Tuning a minibinder against a Rap1a immunity protein

The surface this binder covered was a largely helical, water-repelling patch, rich in small side chains and edged by a short polar loop. It belongs to a Rap1a immunity protein domain-containing protein from a Gammaproteobacteria bacterium. Every structure and binding outcome here was computed, and none was measured.

Target sequence: MRRKGLLKWTLAALLISSAHSAKALNATRCVFLAKAYEFHLQDPATLSQSQAFDAAFFLGYVAGFVGAERSFTLPRESTLADWADIVGRFAKTHPELHDRSRAECVFKALTEAFQQA

Starting binder, 92 residues: NPERTVELVLDELQKIYLKAAGKDKKLRKKINKTFDKAYDFFDDFFDEIEKLGDDLDEEEEALITRIAMGAINALIGTVFSELRKAREDNNQ

The predicted pose of the binder on its target:
């Protein structure tokens, strides 16, 4: 284990997470998913650093939600990219839901895509 | 499980940035090296978390995930700067 390297990265991560959390207050809403998905689709070289953070946070949120939620059956061989597309397209095509929580939108999107009946 | 979440995110981001780098072998090598360092960092990070025990509550897991995502975003910022520099050099 490289104990000294871990401490440096942990301190850097805490500082960045605090700043990102403050700027991401609107990220609790479904509209965040639609906007971040658009950044995710773009060439990353064209994004601002804030836009790149939002796209990465979106991927992490979807991955974390899928890891915690077990009420639906995922297709064999599905990937984070597949889940992100489902969630992002759902948020883009349902602007009436944009003021709802992003957790509700992720759940609705994945339930619609993977529910059998 | 925060460790699996980080692995999925790093794998997908690495694919995205390699696609953006295209055929630039020097940039692709730098991207791969940067992500190798990120994987090593998180290996060490989750090894330290494991020493805290197996029974982390939901608040503790959420904090760890937020810290990990912040670290990922910092590393993405590094790679992002290199992609922009390469694009500017190619457009001269």
């Amino acid at each position: 284990m490289r104990r000294k390297g871990l401490l440096k990265w942990t301190l850097a991560a805490l500082l960045i997470s605090s700043a990102h959390s403050a700027k991401a207050l609107n990220a609790t809403r479904c509209v965040f998913l639609a906007k971040a998905y658009e950044f995710h689709l773009q060439d990353p070289a064209t994004l601002s650093q804030s836009q790149a953070f939002d796209a990465a946070f979106f991927l992490g949120y979807v991955a974390g939600f899928v890891g915690a939620e077990r009420s639906f059956t995922l297709p064999r061989e599905s990937t984070l990219a597949d889940w992100a597309d489902i969630v992002g397209r759902f948020a883009k095509t349902h602007p009436e839901l944009h003021d709802r929580s992003r957790a509700e939108c992720v759940f609705k999107a994945l339930t619609e895509a993977f529910q059998q009946a | 499980n925060p460790e699996r979440t980080v692995e999925l995110v790093l794998d997908e981001l690495q694919k995205i940035y390699l696609k953006a780098a295209g055929k630039d072998k020097k940039l692709r090598k730098k991207i791969n090296k940067t992500f190798d360092k990120a994987y090593d960092f998180f290996d060490d990070f989750f090894d330290e978390i494991e020493k805290l025990g197996d029974d982390l509550d939901e608040e503790e897991e959420a904090l760890i995930t937020r810290i990990a995502m912040g670290a990922i975003n910092a590393l993405i910022g590094t790679v992002f700067s290199e992609l922009r520099k390469a694009r500017e050099d190619n457009n001269q």

At the start, the binder's first helix lay across the target's Pro44, Ala56, Leu59 and Ala63. Its third helix covered the target's Phe53 and the stretch from Asp43 to Gln49. Each mutant was made from, and compared with, the best binder up to that point, called the parent sequence. All changes were to the binder.

The first mutant carried Phe41 to Gln, Ala71 to Val and Asn73 to Val, and was predicted to underperform the parent sequence. Only Asn73, on the third helix, had held a steady contact, against the target's Phe53. The mutant had no reliable placement, leaving the cause unclear.

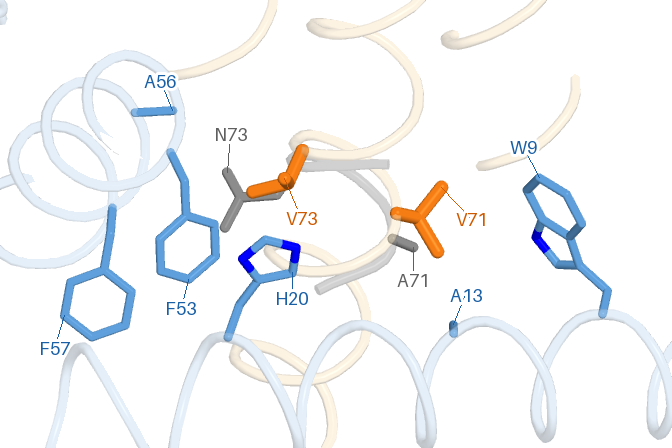
Asn73 to Val and Ala71 to Val near the target's Phe53, Ala56 and Phe57, with old side chains in gray, new ones in orange and target residues in blue. Only one of the repeated predictions is pictured each time, with dashes for its possible hydrogen bonds; the discussion ignores those that don't recur across predictions.

The Ile16 to Val and Leu83 to Phe mutant was predicted to bind about as well. On the first helix, the shorter Val16 gave up packing on the target's Pro44 and only grazed His40. Phe83, like the leucine before it, stayed at the fringe by the target's Ala45. The binder shifted, and neither change was kept.

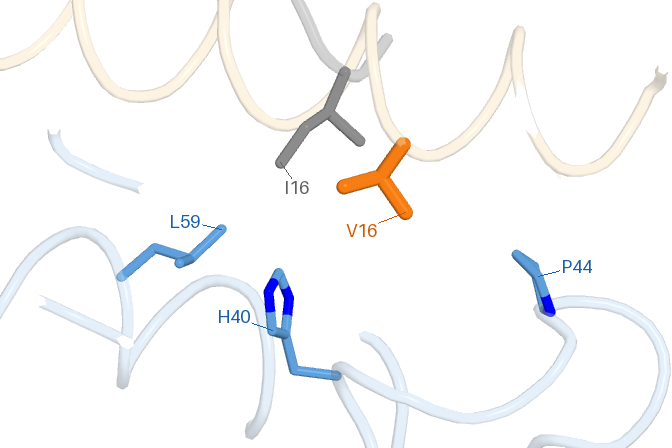
Ile16 to Val beside the target's His40, Pro44 and Leu59.

As a result of Pro2 to Ile, Asn73 to Trp and Leu83 to Ile, predicted affinity rose sharply. Asn73 had packed only on the target's Phe53. Trp73 spread over the target's Ile16, His20, Gln49, Ser50 and Phe53, with a backbone hydrogen bond to Gln49. The binder also shifted, bringing its second helix against the target's Arg2 and Trp9. Ile2 made no steady contact and Ile83 very little, so the broad indole ring is the likeliest contributor, though it was not tested alone. All three changes entered the parent sequence.

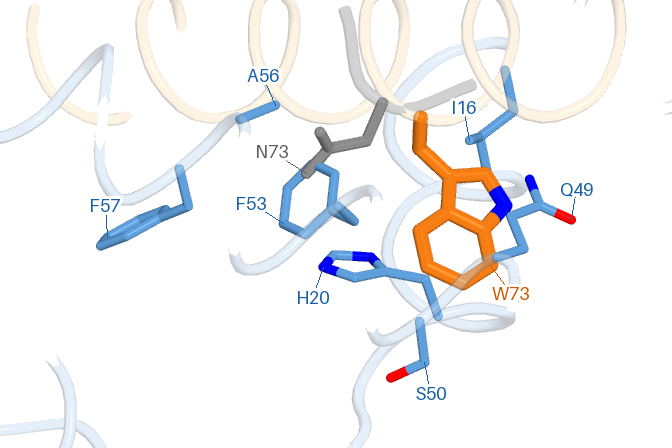
Asn73 to Trp among the target's Ile16, His20, Gln49, Ser50 and Phe53.

The computed outcome of Trp73 to Asn with Ser81 to Gly was a large loss. No dependable complex emerged. Removing the ring fits the idea that it anchored the third helix, but glycine at position 81, which had no steady contact, could also have loosened that helix.

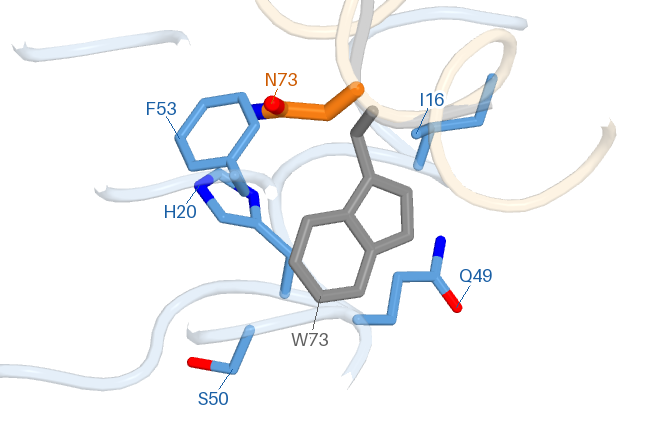
Trp73 to Asn, overlaid on the earlier pose, near the target's His20, Gln49 and Phe53.

With Ile67 to Phe and Ile72 to Val in place, the binder was predicted to fall far short of the parent sequence. On the third helix, Ile67 had rested on the target's Trp9, Thr10 and Ala13, and Ile72 on Phe53. The mutant's position was uncertain. Enlarging one side chain while trimming the other may have spoiled the fit.

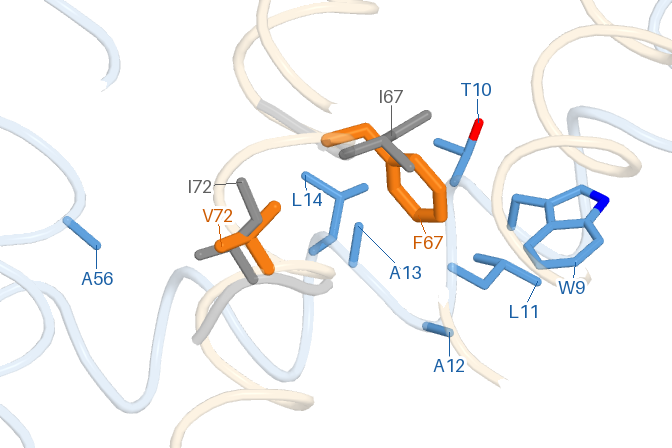
Ile67 to Phe and Ile72 to Val, overlaid on the earlier pose, near the target's Trp9, Thr10, Ala13 and Ala56.

Computationally, the binder carrying Phe41 to Tyr and Ile49 to Met bound far less favorably. Both sit on the second helix, where Phe41 had by now come to pack on the target's Trp9 and Ile49 brushed Leu6. An added hydroxyl can be costly to bury, but without a trustworthy structure that remains a guess.

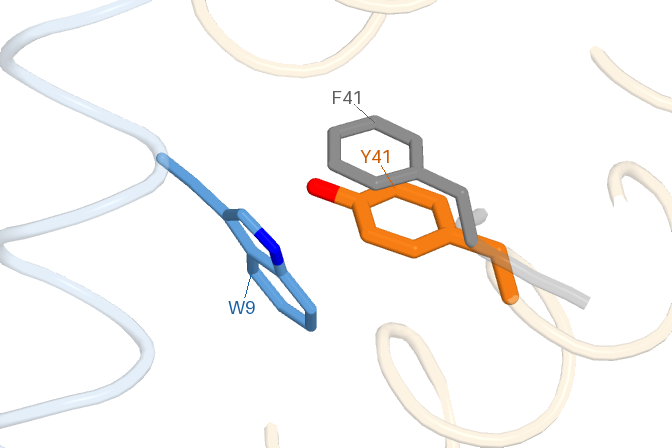
Phe41 to Tyr beside the target's Trp9.

Next came Tyr17 to Phe and Leu52 to Tyr, a pair predicted to underperform the parent sequence badly. Tyr17 had packed on the target's Pro44, and Leu52 on Arg2. One site lost a hydroxyl and the other gained a bulky ring, and the model found no convincing arrangement to show which mattered.

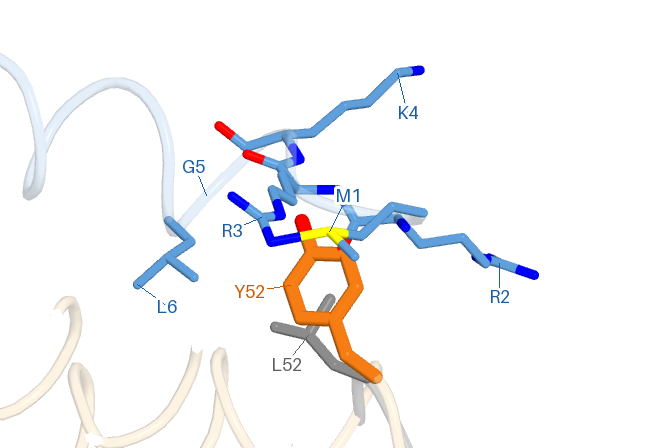
Leu52 to Tyr, overlaid on the earlier pose, near the target's Arg2, Arg3 and Leu6.

The mutant with Phe41 to Met, Glu48 to Lys and Glu60 to Arg was predicted to bind much worse. Glu60 had formed a salt bridge with the target's Arg3, and Glu48 lay near Gly5. Two charge reversals facing this positively charged end of the target plausibly caused repulsion, although the complex could not be modelled with confidence.

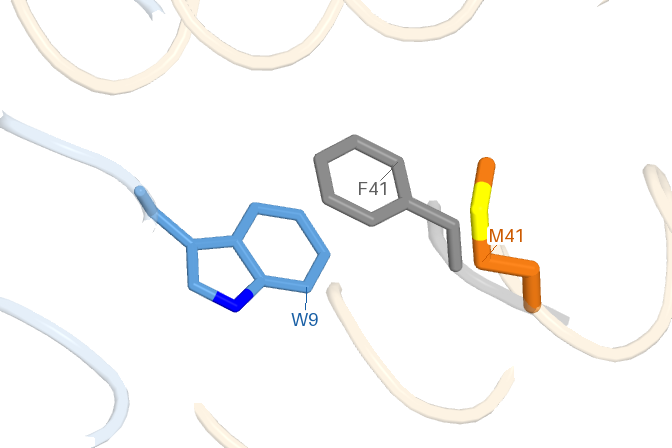
Phe41 to Met beside the target's Trp9.

As a result of Ile16 to Pro and Glu48 to Phe, much predicted affinity was lost. Phe48 gained packing on the target's Leu6, but Pro16 only skimmed the Pro44 that isoleucine had packed against. Since valine here had been tolerated, proline's tendency to break a helix is a likelier explanation than the lost contact.

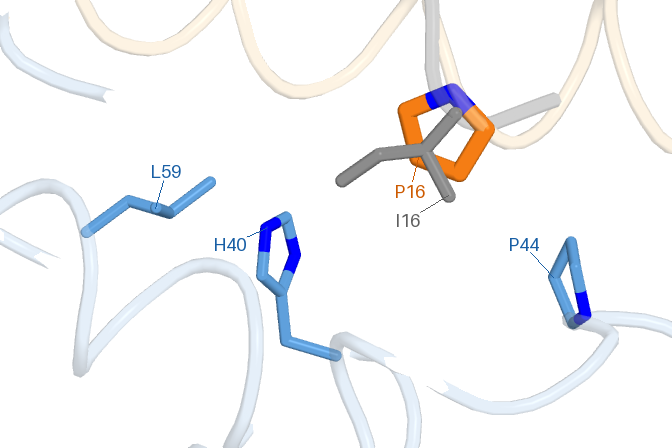
Ile16 to Pro beside the target's His40, Pro44 and Leu59.

The modelled outcome of Phe41 to Trp, Glu60 to Lys and Phe80 to Tyr was a loss. Trp41 left the target's Trp9, and Lys60 could not keep the salt bridge to Arg3. On the third helix, Phe80 had covered the target's Pro44, Leu47, Ser48, Gln49 and Ala52. Tyr80 packed on Ala45 and Leu47 and hydrogen-bonded to the latter's backbone, apparently too little compensation as the binder shifted.

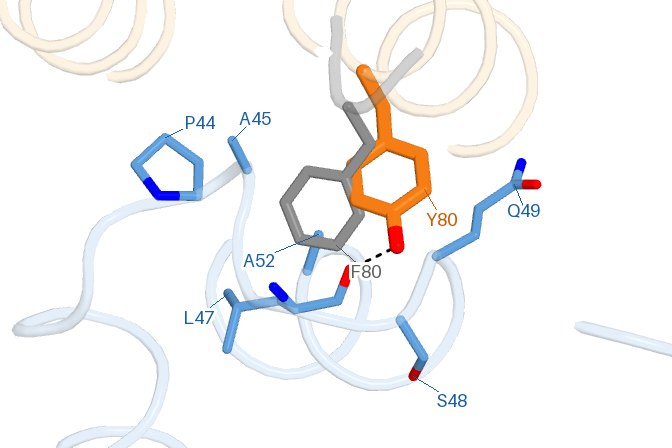
Phe80 to Tyr near the target's Pro44, Ala45, Leu47 and Gln49.

With Leu8 to Ala, Glu12 to Ser and Asp44 to Glu in place, the binder appeared in the model to trail the parent sequence by a wide margin. Leu8 had reached the target's Ala63, and Glu12 its Leu59 and Ala81, while Asp44 had no steady partner. No firm pose was found, perhaps because the shortened side chains left the first helix without enough reach.

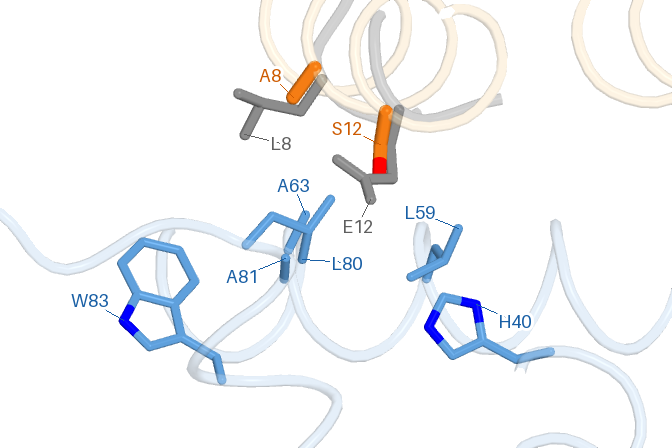
Glu12 to Ser and Leu8 to Ala near the target's Leu59, Ala63 and Ala81.

Computationally, the binder carrying Arg66 to Gln, Ala74 to His and Arg84 to Met, all on the third helix, bound very unfavorably. Position 66 stayed marginal and position 74 out of steady contact. Met84 packed on the target's Ala45 but could not replace arginine's hydrogen bond to the Leu47 backbone, suggesting that this loop favors a donor there.

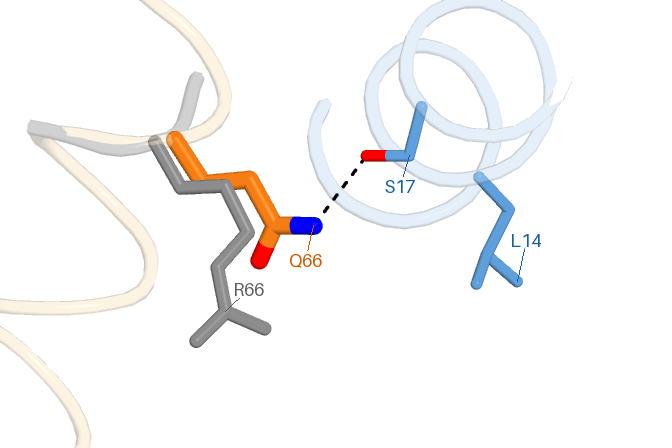
Arg66 to Gln near the target's Leu14 and Ser17.

Another mutant combined Glu12 to Gln, Leu52 to Ala and Ile67 to Leu, and was predicted to do far worse than the parent sequence. All three original residues had packed on the target, against Leu59 and Ala81, Arg2, and the Trp9 region respectively. With the docking unresolved, the loss could not be traced to any one.

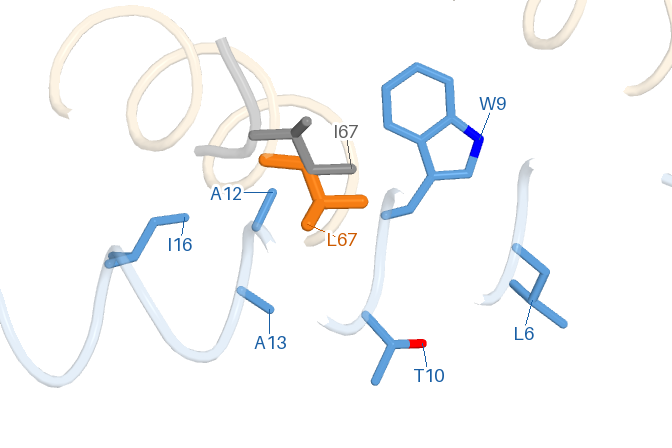
Ile67 to Leu near the target's Trp9, Thr10 and Ala13.

The Thr65 to Ile and Phe80 to Arg mutant was predicted to bind much better. Arg80 preserved phenylalanine's packing on the target's Pro44, Ser48 and Gln49, and added hydrogen bonds to Gln49 and the backbones of Pro44 and Leu47. A long stem with a polar tip seems well suited to that edge. Ile65 had no steady target contact, but may have helped indirectly. Both changes joined the parent sequence.

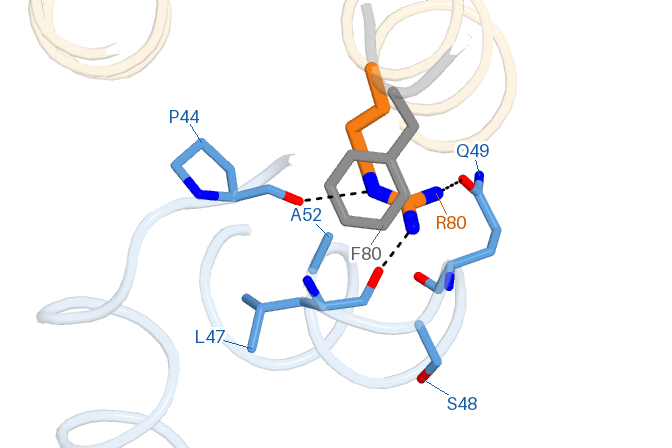
Phe80 to Arg among the target's Pro44, Leu47, Ser48 and Gln49.

As a result of Phe41 to Met and Arg80 to Thr, predicted affinity was essentially neither gained nor lost. Met41 still packed on the target's Trp9, while Thr80 lost the hydrogen bonds and merely grazed Pro44 and Ala45. The contacts do not explain this tie, which cautions against crediting Arg80 alone for the previous gain. The parent sequence stayed as it was.

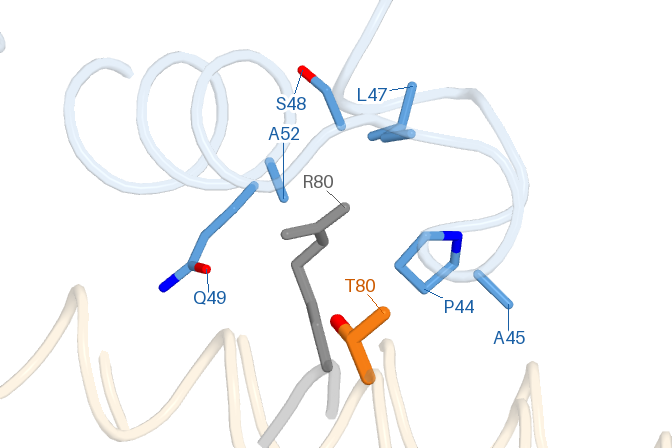
Arg80 to Thr near the target's Pro44, Ala45, Leu47 and Gln49.

The predicted outcome of Arg66 to Pro and Arg87 to Lys was a steep loss. Lys87 kept the salt bridge to the target's Asp43. Pro66 dropped the hydrogen bonds that Arg66 had by then made to the target's Ser17 and Ser18, and may also have distorted the third helix.

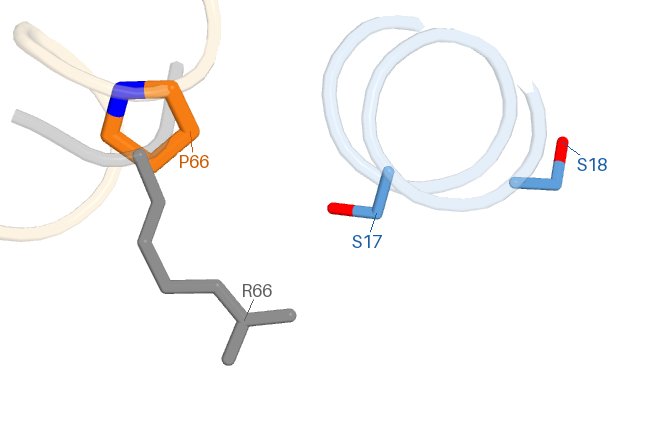
Arg66 to Pro beside the target's Ser17 and Ser18.

With Glu48 to Asp and Arg87 to Lys in place, the binder was expected to lag far behind the parent sequence. The shorter Asp48 traded the target's Arg3 and Leu6 for a salt bridge with Lys8 and packing on Trp9. The binder shifted, and this time Lys87 lost its bridge to the target's Asp43. Keeping the same charges was apparently not enough.

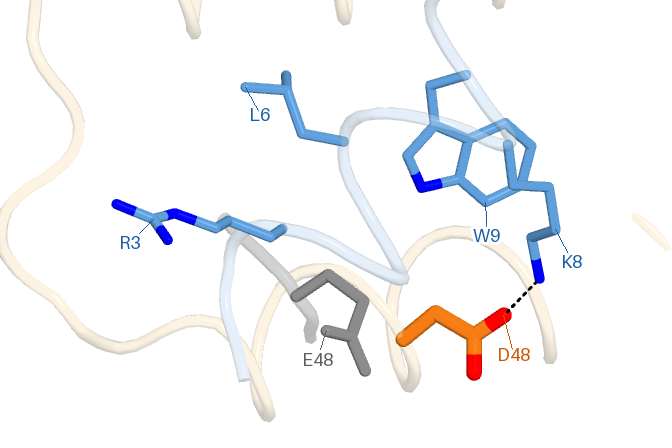
Glu48 to Asp among the target's Arg3, Leu6, Lys8 and Trp9.

Computationally, the binder carrying Leu13 to Ala, Phe41 to Leu and Arg84 to Glu bound far more weakly. Leu13 had covered the target's Ala56 and Leu59, Phe41 its Leu6 and Trp9, and Arg84 had hydrogen-bonded to the Ala45 and Leu47 backbones. The placement was unreliable, but reduced packing and an acid facing backbone oxygens are both plausible causes.

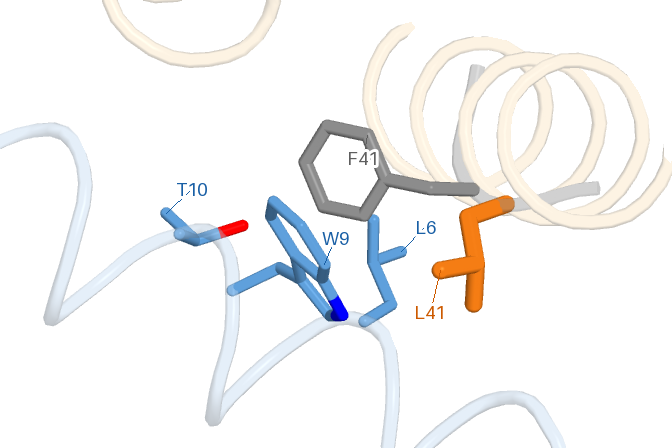
Phe41 to Leu, overlaid on the earlier pose, near the target's Leu6, Trp9 and Thr10.

The mutant carrying Arg66 to Ala and Gly70 to Gln was predicted to outperform the parent sequence. Ala66 gave up the hydrogen bonds to the target's Ser17 and Ser18, and Gln70, like the glycine, only brushed the target's Ile16. Contacts do not account for the gain. Replacing glycine may have steadied the third helix, and alanine, unlike proline, readily forms helices. Both changes were kept.

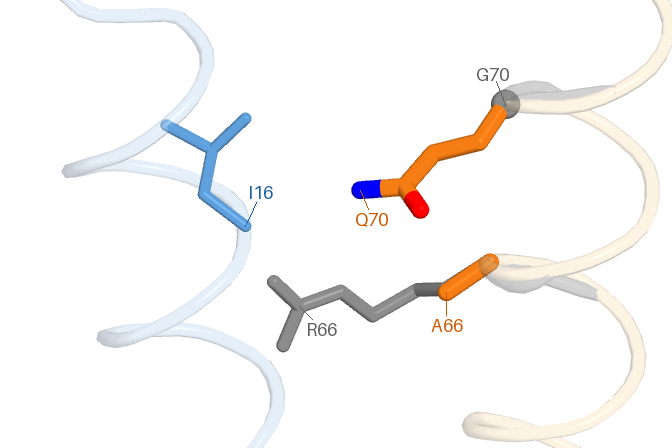
Arg66 to Ala and Gly70 to Gln near the target's Ile16, with the old binder overlaid on the new pose.

That mutant was the best overall, with a confidently modelled interface and far better predicted binding than the start. It carried Ile2, Ile65, Ala66, Gln70, Trp73, Arg80 and Ile83.

Final binder: NIERTVELVLDELQKIYLKAAGKDKKLRKKINKTFDKAYDFFDDFFDEIEKLGDDLDEEEEALIIAIAMQAIWALIGTVRSEIRKAREDNNQ

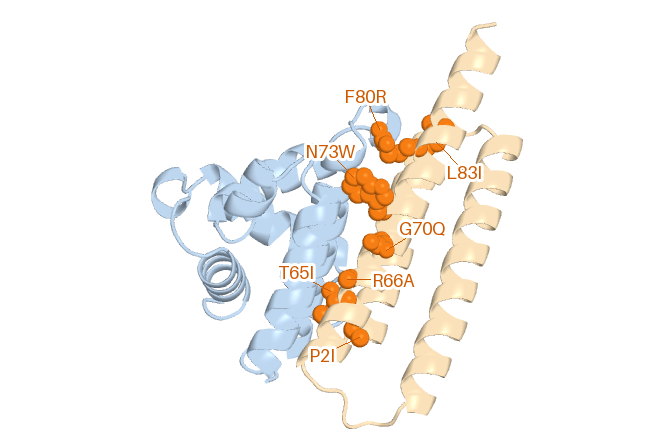
The whole final complex, with the target in pale blue, the binder in pale orange and side chains that differ from the start as orange spheres.

For this target, the predictions favor a large aromatic at binder position 73, spanning the target's His20, Gln49 and Phe53, with hydrophobic Met69 and Ile76 alongside. They favor a first helix whose Leu8, Val9, Glu12 and Leu13 reach the target's Ala56, Leu59 and Ala63, while Ile16, Tyr17 and Ala20 cover its Pro44. At the polar edge, they favor arginine at binder position 84 for backbone hydrogen bonds and at 87 for the target's Asp43. Arginine also suited position 80, though a mutant with threonine there did about as well.

The predictions argue against prolines within the binder's helices, shortening Leu8, Glu12 or Leu13, replacing Ile67, and putting positive charges at positions 48 and 60 near the target's Arg3. Because every mutant carried several changes, these preferences are inferences from combinations.